Fitting a minibinder to an XdhC family protein

This site on an XdhC family protein from Paracidovorax avenae posed a mixed chemical problem. A helix presented tryptophan and valine among charged side chains, while nearby loops offered leucines and glycine-rich backbone. A binder had to cover greasy surface without leaving polar groups buried and unpaired. All structures and binding effects described here were computed, not measured.

Target sequence: MALTSPLHALLQGLAARPACLVEVESIQGSVPRERGAWMAVFADGPLLGTIGGGRLEWDAVREARARLSAPAPAAPPVVRFALGPSLGQCCGGVVHLRFTRVEAPDREALARHRAPARAPG

Starting binder: SRGKEFKDFIEEKIKDKVDNFEAEGYPESDEDSFNAMFKFEYKGNEVFVDVYVDEDNNISIKISLEKDDKELKKEVRKVFEKLLKEFLKRR

Predicted complex (target, then binder):
Amino acid sequence: MALTSPLHALLQGLAARPACLVEVESIQGSVPRERGAWMAVFADGPLLGTIGGGRLEWDAVREARARLSAPAPAAPPVVRFALGPSLGQCCGGVVHLRFTRVEAPDREALARHRAPARAPG
Amino acid sequence: SRGKEFKDFIEEKIKDKVDNFEAEGYPESDEDSFNAMFKFEYKGNEVFVDVYVDEDNNISIKISLEKDDKELKKEVRKVFEKLLKEFLKRR
């Protein structure tokens, strides 16, 4: 790859600070990205990768940052997001996103799987 | 970074013309590419704009609206395309 990939950037960033990995675990209906798509969120740093943009991504970023600021979360690792419909519309889908805190020790495991298919912790 | 500069550029041009403007996104780790995402309320709709510019300055703009409105989507696309081209010419 001629440019630093999102995975490489994640591994570099984890040397200095934790991130929240957000992965599309399952989908139903019309959704922005396929299962296995991912993004990584640092508390006040870069957003790496994408899960499709729009409201889903904005909500996911906020959730990820909340989890980073609350080191002992009671929140479930997988969260269901309904992507519509808005009033009277029937074209939304459902996405289950997995939120995983990743840290420097997780770098080797993340590198082995080409894409963040699972969190080591 | 280019993503942060783009974010600030858009904010300056747009913030006073929309409500509840928010921006996120940072460069990829490569200084030649960047992404940014924006959220705001405009003409009774909640608008989400996702911008990616690769190392060769190929542009990807995705616009999502809370309420379907093809004309508004075209309007927002034209604005962001113009601003992005203006931003890229500063180099």

Each mutant was built from, and compared with, the incumbent, the leading design at that point. Swaps always refer to the binder.

The first swap, A23L, enlarged a strand residue that only grazed target Trp58. It was predicted to be harmless, and the starting design stayed. Leucine also just brushed the ring, so its extra bulk apparently found little to cover.

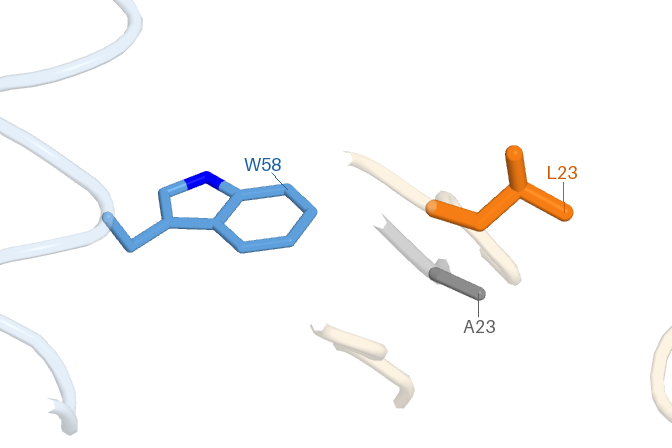
A23L beside target Trp58, with the old side chain gray, the new one orange and the target blue. The close-ups each come from a single predicted structure, whose polar contacts are dashed; the text goes by what most predictions agree on, which may be fewer bonds.

Y26Q and E55D altered loop residues resting on target Pro46 and Leu3, respectively. Predicted binding hardly moved. Gln26 still met Pro46, while the shorter Asp55 nearly lost Leu3, suggesting that neither the aromatic ring nor that leucine contact was essential.

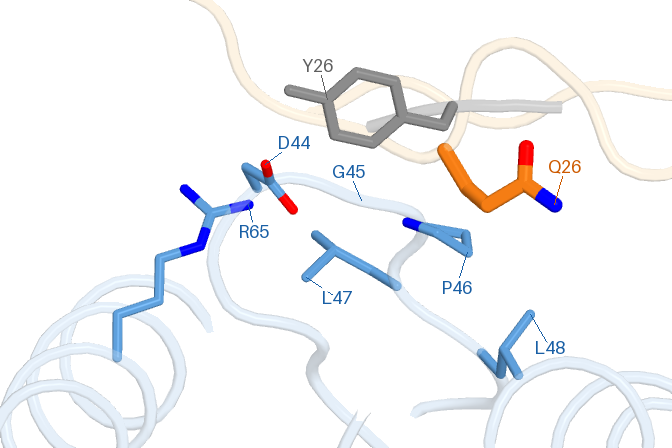
Y26Q near target Pro46, Leu47 and Leu48.

M37F came with S64G, both in strands. Met37 had lain against Glu57, Trp58 and Val61 of the target helix, and Ser64 had skimmed target Gly54. This mutant was predicted to bind far worse and could not be placed reliably. A rigid ring may have fitted poorly where methionine could bend, or glycine may have loosened the sheet.

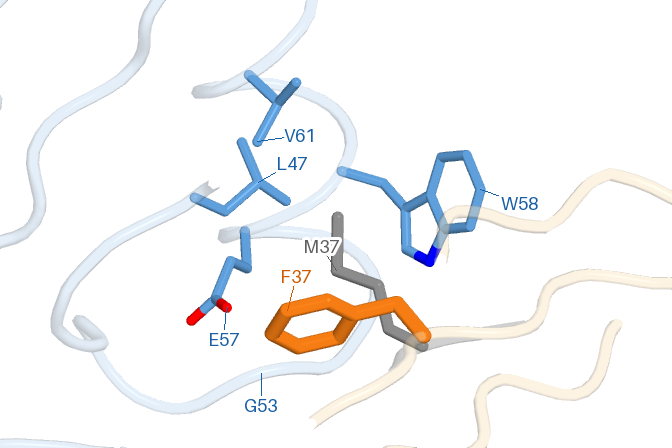
M37F superimposed near target Glu57, Trp58 and Val61.

E46M replaced a strand glutamate that formed a salt bridge with target Arg55. The predicted effect was neutral. Methionine made no lasting contact, so the bridge seemed dispensable, as solvent-exposed ion pairs often are.

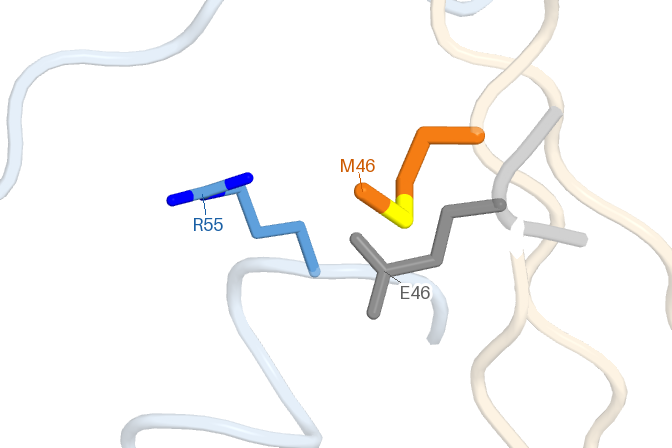
E46M beside target Arg55.

F48E changed a strand residue whose ring covered target Gly54, Arg55 and Trp58. The swap was predicted to be very harmful, and no dependable binding arrangement emerged. Even with an arginine nearby, a carboxylate was probably a costly substitute for nonpolar cover.

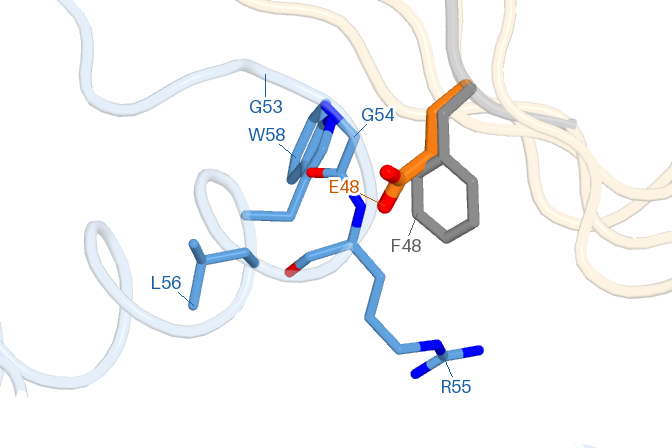
F48E superimposed near target Gly54, Arg55 and Trp58.

Y26K and E31P took loop residues Tyr26, on target Pro46, and Glu31, which had no regular partner. The pair was predicted to bind far better and became the incumbent. The binder shifted, and Lys26 lay along target Leu47, hydrogen-bonded to the Gly49 backbone and formed a salt bridge with Glu57. Binder Glu24 and Pro27 gained target Leu47 and Leu48, respectively, while binder Glu22 lost its bridge to Arg62. Lysine's greasy stem and charged tip plausibly suited this mixed surface, although Pro31, itself away from the target, may have helped by stiffening the loop.

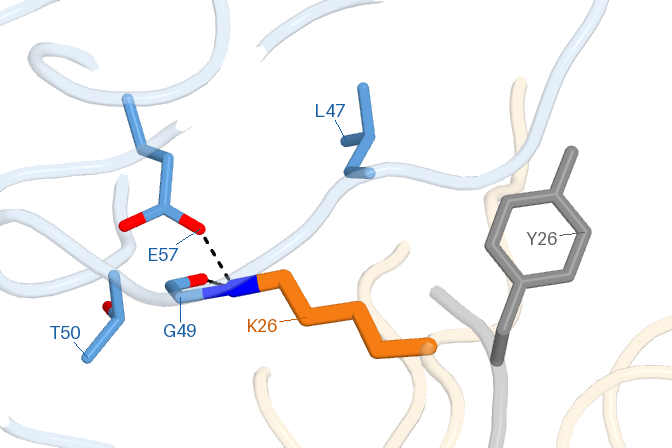
Y26K, with the old binder superimposed, near target Leu47, Gly49 and Glu57.

F48Y and D50R changed the ring over target Gly54, Arg55 and Trp58, along with a strand aspartate that touched Gly53 and hydrogen-bonded to the Gly54 backbone. Predicted binding was much worse. The binder sat differently, with Tyr48 keeping the old neighbors and Arg50 reaching target Leu47, Gly49 and Glu57. Those had been Lys26's partners, so the two cations may have competed, though the added hydroxyl could also have been responsible.

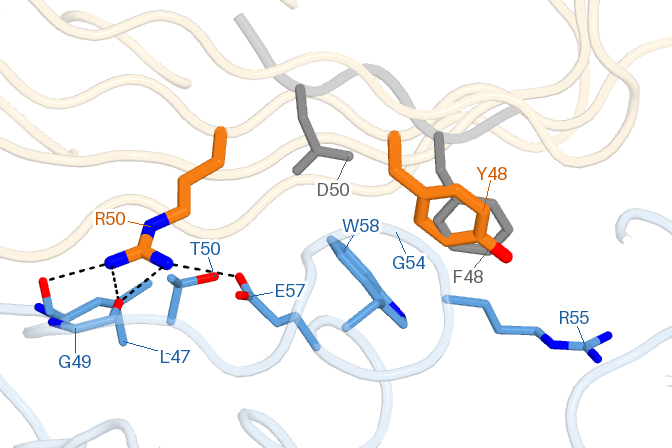
F48Y and D50R near target Leu47, Gly49, Arg55, Glu57 and Trp58.

E24I and G25E altered adjacent strand positions. Glu24 had touched target Leu47 and Trp58 and paired with Arg65, whereas Gly25 had no consistent contact. Together they were predicted to be helpful and were carried forward. Ile24 nestled among target Pro46, Leu47, Trp58 and Val61, and Glu25 made a backbone-to-backbone hydrogen bond with Leu47. Nonpolar burial and backbone pairing likely outweighed the loss of the salt bridge and of hydrogen bonds from binder Lys26 and Lys62, but the swaps' shares could not be separated.

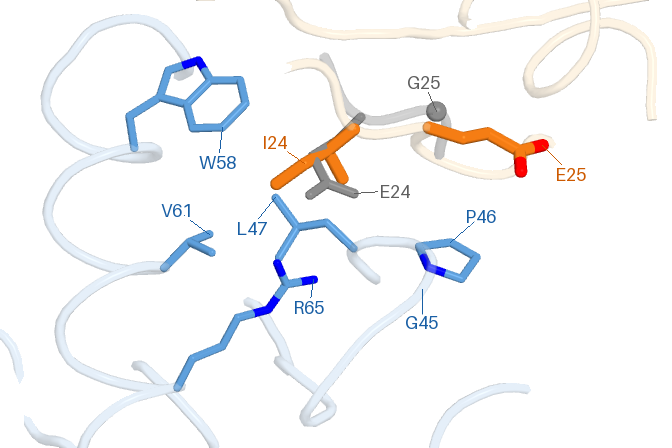
E24I and G25E near target Pro46, Leu47, Trp58, Val61 and Arg65.

I24F and F48H replaced that isoleucine, in its hydrophobic patch, and the phenylalanine over target Gly54, Arg55 and Trp58. The combination was predicted to be strongly harmful. Phe24 lost target Pro46, His48 lost Gly54, and binder Ser29 and Glu66 let go of Leu3 and Arg55, respectively. Phenylalanine may have been too bulky, or histidine too polar.

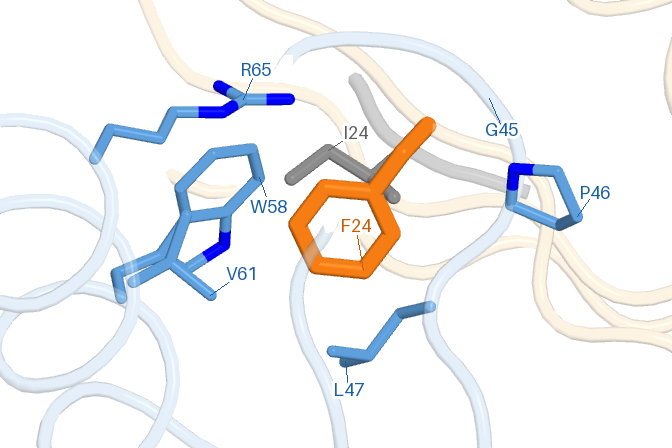
I24F near target Pro46, Leu47, Trp58 and Val61.

D50G removed a side chain that hydrogen-bonded to the target's Gly54 backbone but sat near the similarly charged Glu57. The mutant was predicted to bind worse. Gly50 made no persistent contact, and new links from binder Glu22 to Arg65 and binder Phe38 to Trp58 did not compensate. The hydrogen bond was probably worth the repulsion, although glycine may also have weakened the strand.

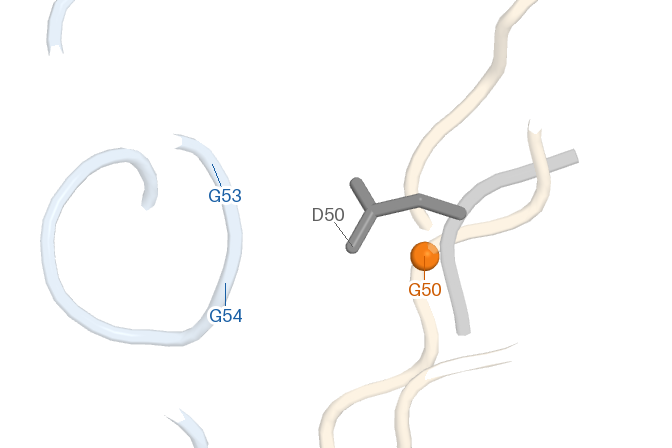
D50G beside target Gly53 and Gly54.

F48K and D50E exchanged the ring over target Gly54, Arg55 and Trp58 and lengthened the acid bonded to Gly54. The prediction was for far worse binding, with no trustworthy placement. Lysine would have brought positive charge near Arg55, and glutamate may have overshot its backbone partner.

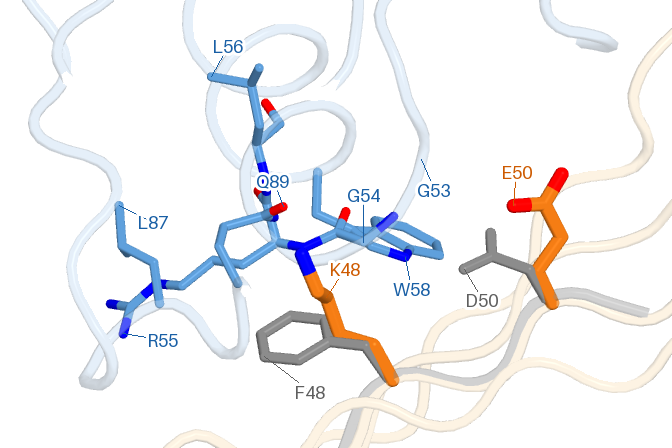
F48K and D50E superimposed near target Gly54, Arg55 and Trp58.

F48I and E66H changed the same ring and a loop glutamate paired with target Arg55. They were predicted to be harmless but did not displace the incumbent. Ile48 still covered target Gly54, Arg55 and Trp58, His66 only brushed Arg55, and binder Ser29 lost Leu3. Position 48 apparently needed hydrophobic bulk more than aromaticity.

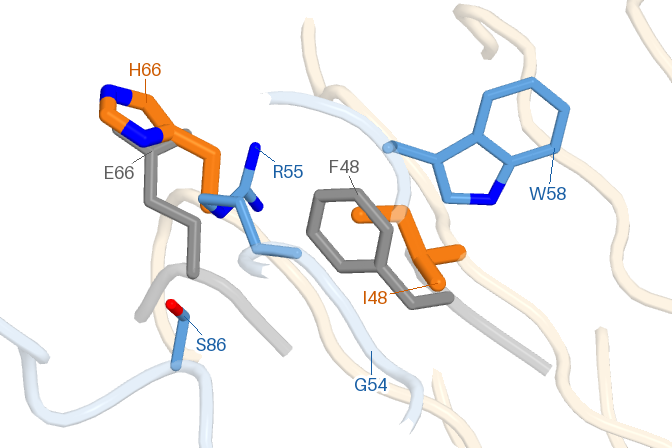
F48I and E66H near target Gly54, Arg55 and Trp58.

S29N altered a loop residue lying against target Leu3 and Thr4. Binding was predicted to stay about level. Asparagine hydrogen-bonded to the target's Ser5 backbone instead, seemingly an even trade.

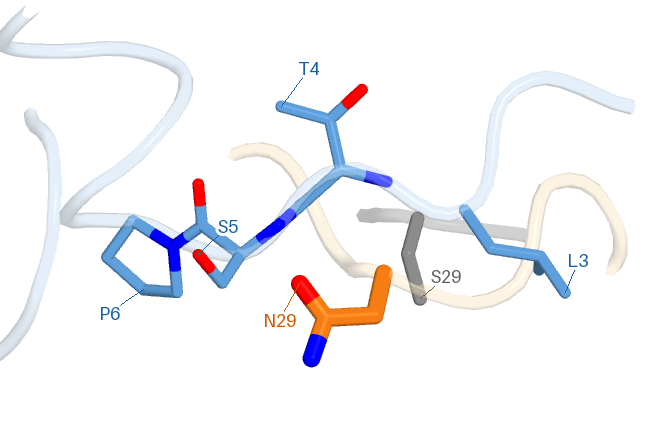
S29N near target Leu3, Thr4 and Ser5.

M37Y and S64Q replaced the methionine now against target Leu47, Glu57 and Trp58, and a serine grazing Gly88. This mutant was predicted to bind much worse. Tyr37 touched target Gly53 and Trp58 and hydrogen-bonded to Glu57, and Gln64 bonded to the Arg55 backbone. However, position 37 lost Leu47, binder Ile24 lost Pro46, and Asp50 lost its Gly54 bond. A ring at 37 may again have disturbed the fit, but position 64 had changed both times too.

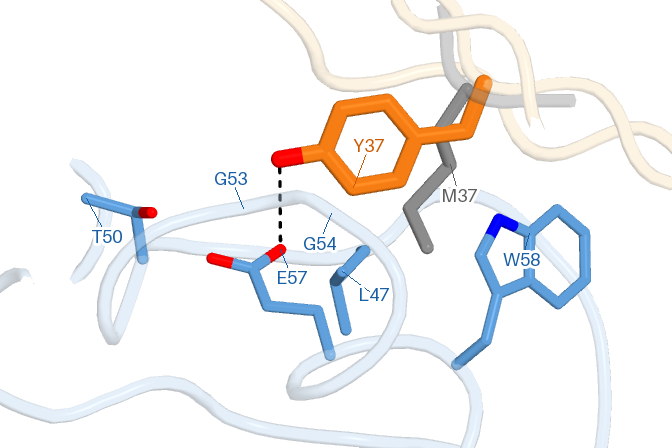
M37Y near target Leu47, Gly53, Glu57 and Trp58.

P27H replaced a loop proline resting on target Pro46 and Leu48. The swap was predicted to be helpful, giving a new incumbent. His27 touched target Thr4, Pro6, Ala9 and Leu48, hydrogen-bonded to the Thr4 backbone and paired its own backbone with Leu47. Binder Ser29 traded Leu3 for hydrogen bonds to Thr4, and the Pro46 contact passed from Ile24 to Glu25. Unlike proline, histidine has a backbone NH to donate, and its ring probably helped tie in the target's N-terminal segment.

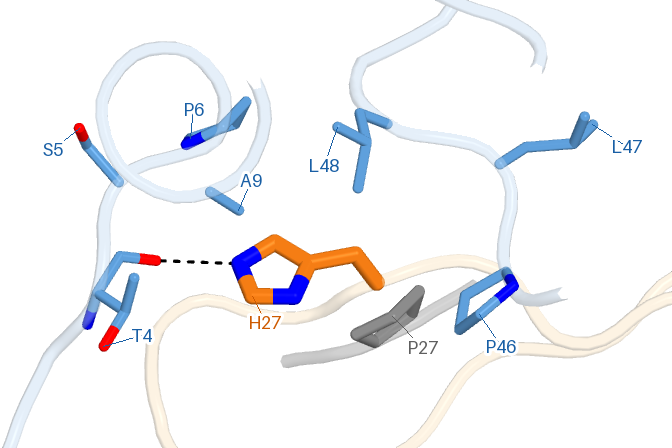
P27H near target Thr4, Pro6, Ala9, Leu47 and Leu48.

S29E and S60E changed the serine bonded to target Thr4 and a strand serine with no regular partner. They were predicted to make little difference and were not kept. Glu29 retained the backbone pairing with Thr4 and lay along target Leu3 and Ser5, while Glu60 stayed unengaged. The side chain at 29 seemed to matter little.

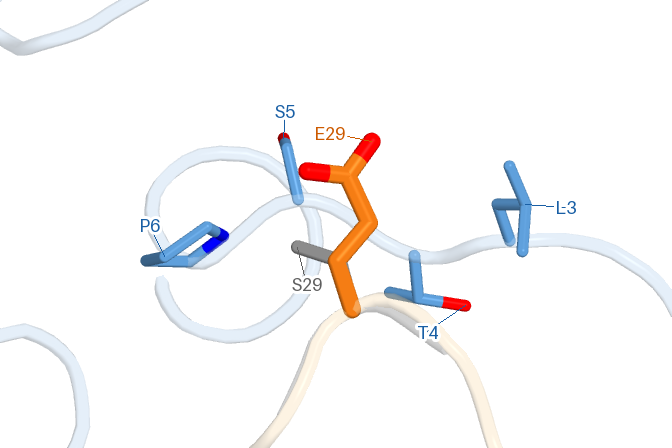
S29E near target Leu3, Thr4 and Ser5.

The best design overall carried E24I, G25E, Y26K, P27H and E31P. It was predicted to bind far better than the start, with a confidently modelled interface.

Final binder: SRGKEFKDFIEEKIKDKVDNFEAIEKHESDPDSFNAMFKFEYKGNEVFVDVYVDEDNNISIKISLEKDDKELKKEVRKVFEKLLKEFLKRR

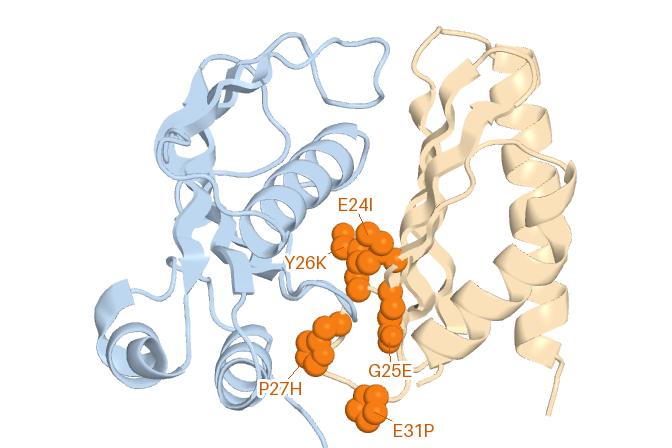
The final complex, with the target pale blue, the binder pale orange and changed side chains as orange spheres.

The predictions favored nonpolar cover around target Leu47 and Trp58, supplied by binder Ile24, flexible Met37, and phenylalanine or isoleucine at 48. They also favored backbone pairing with target Leu47 through binder positions 25 and 27, lysine at 26 facing Glu57, histidine at 27 reaching Thr4, and aspartate at 50 bonding to Gly54. Binder position 29 and the salt bridges to target Arg55 were forgiving. The changes to avoid were charge at 48 and glycine at 50. Polar rings at 48, aromatic rings at 24 or 37, and longer side chains at 50 were also suspect, though each was tested only alongside another swap.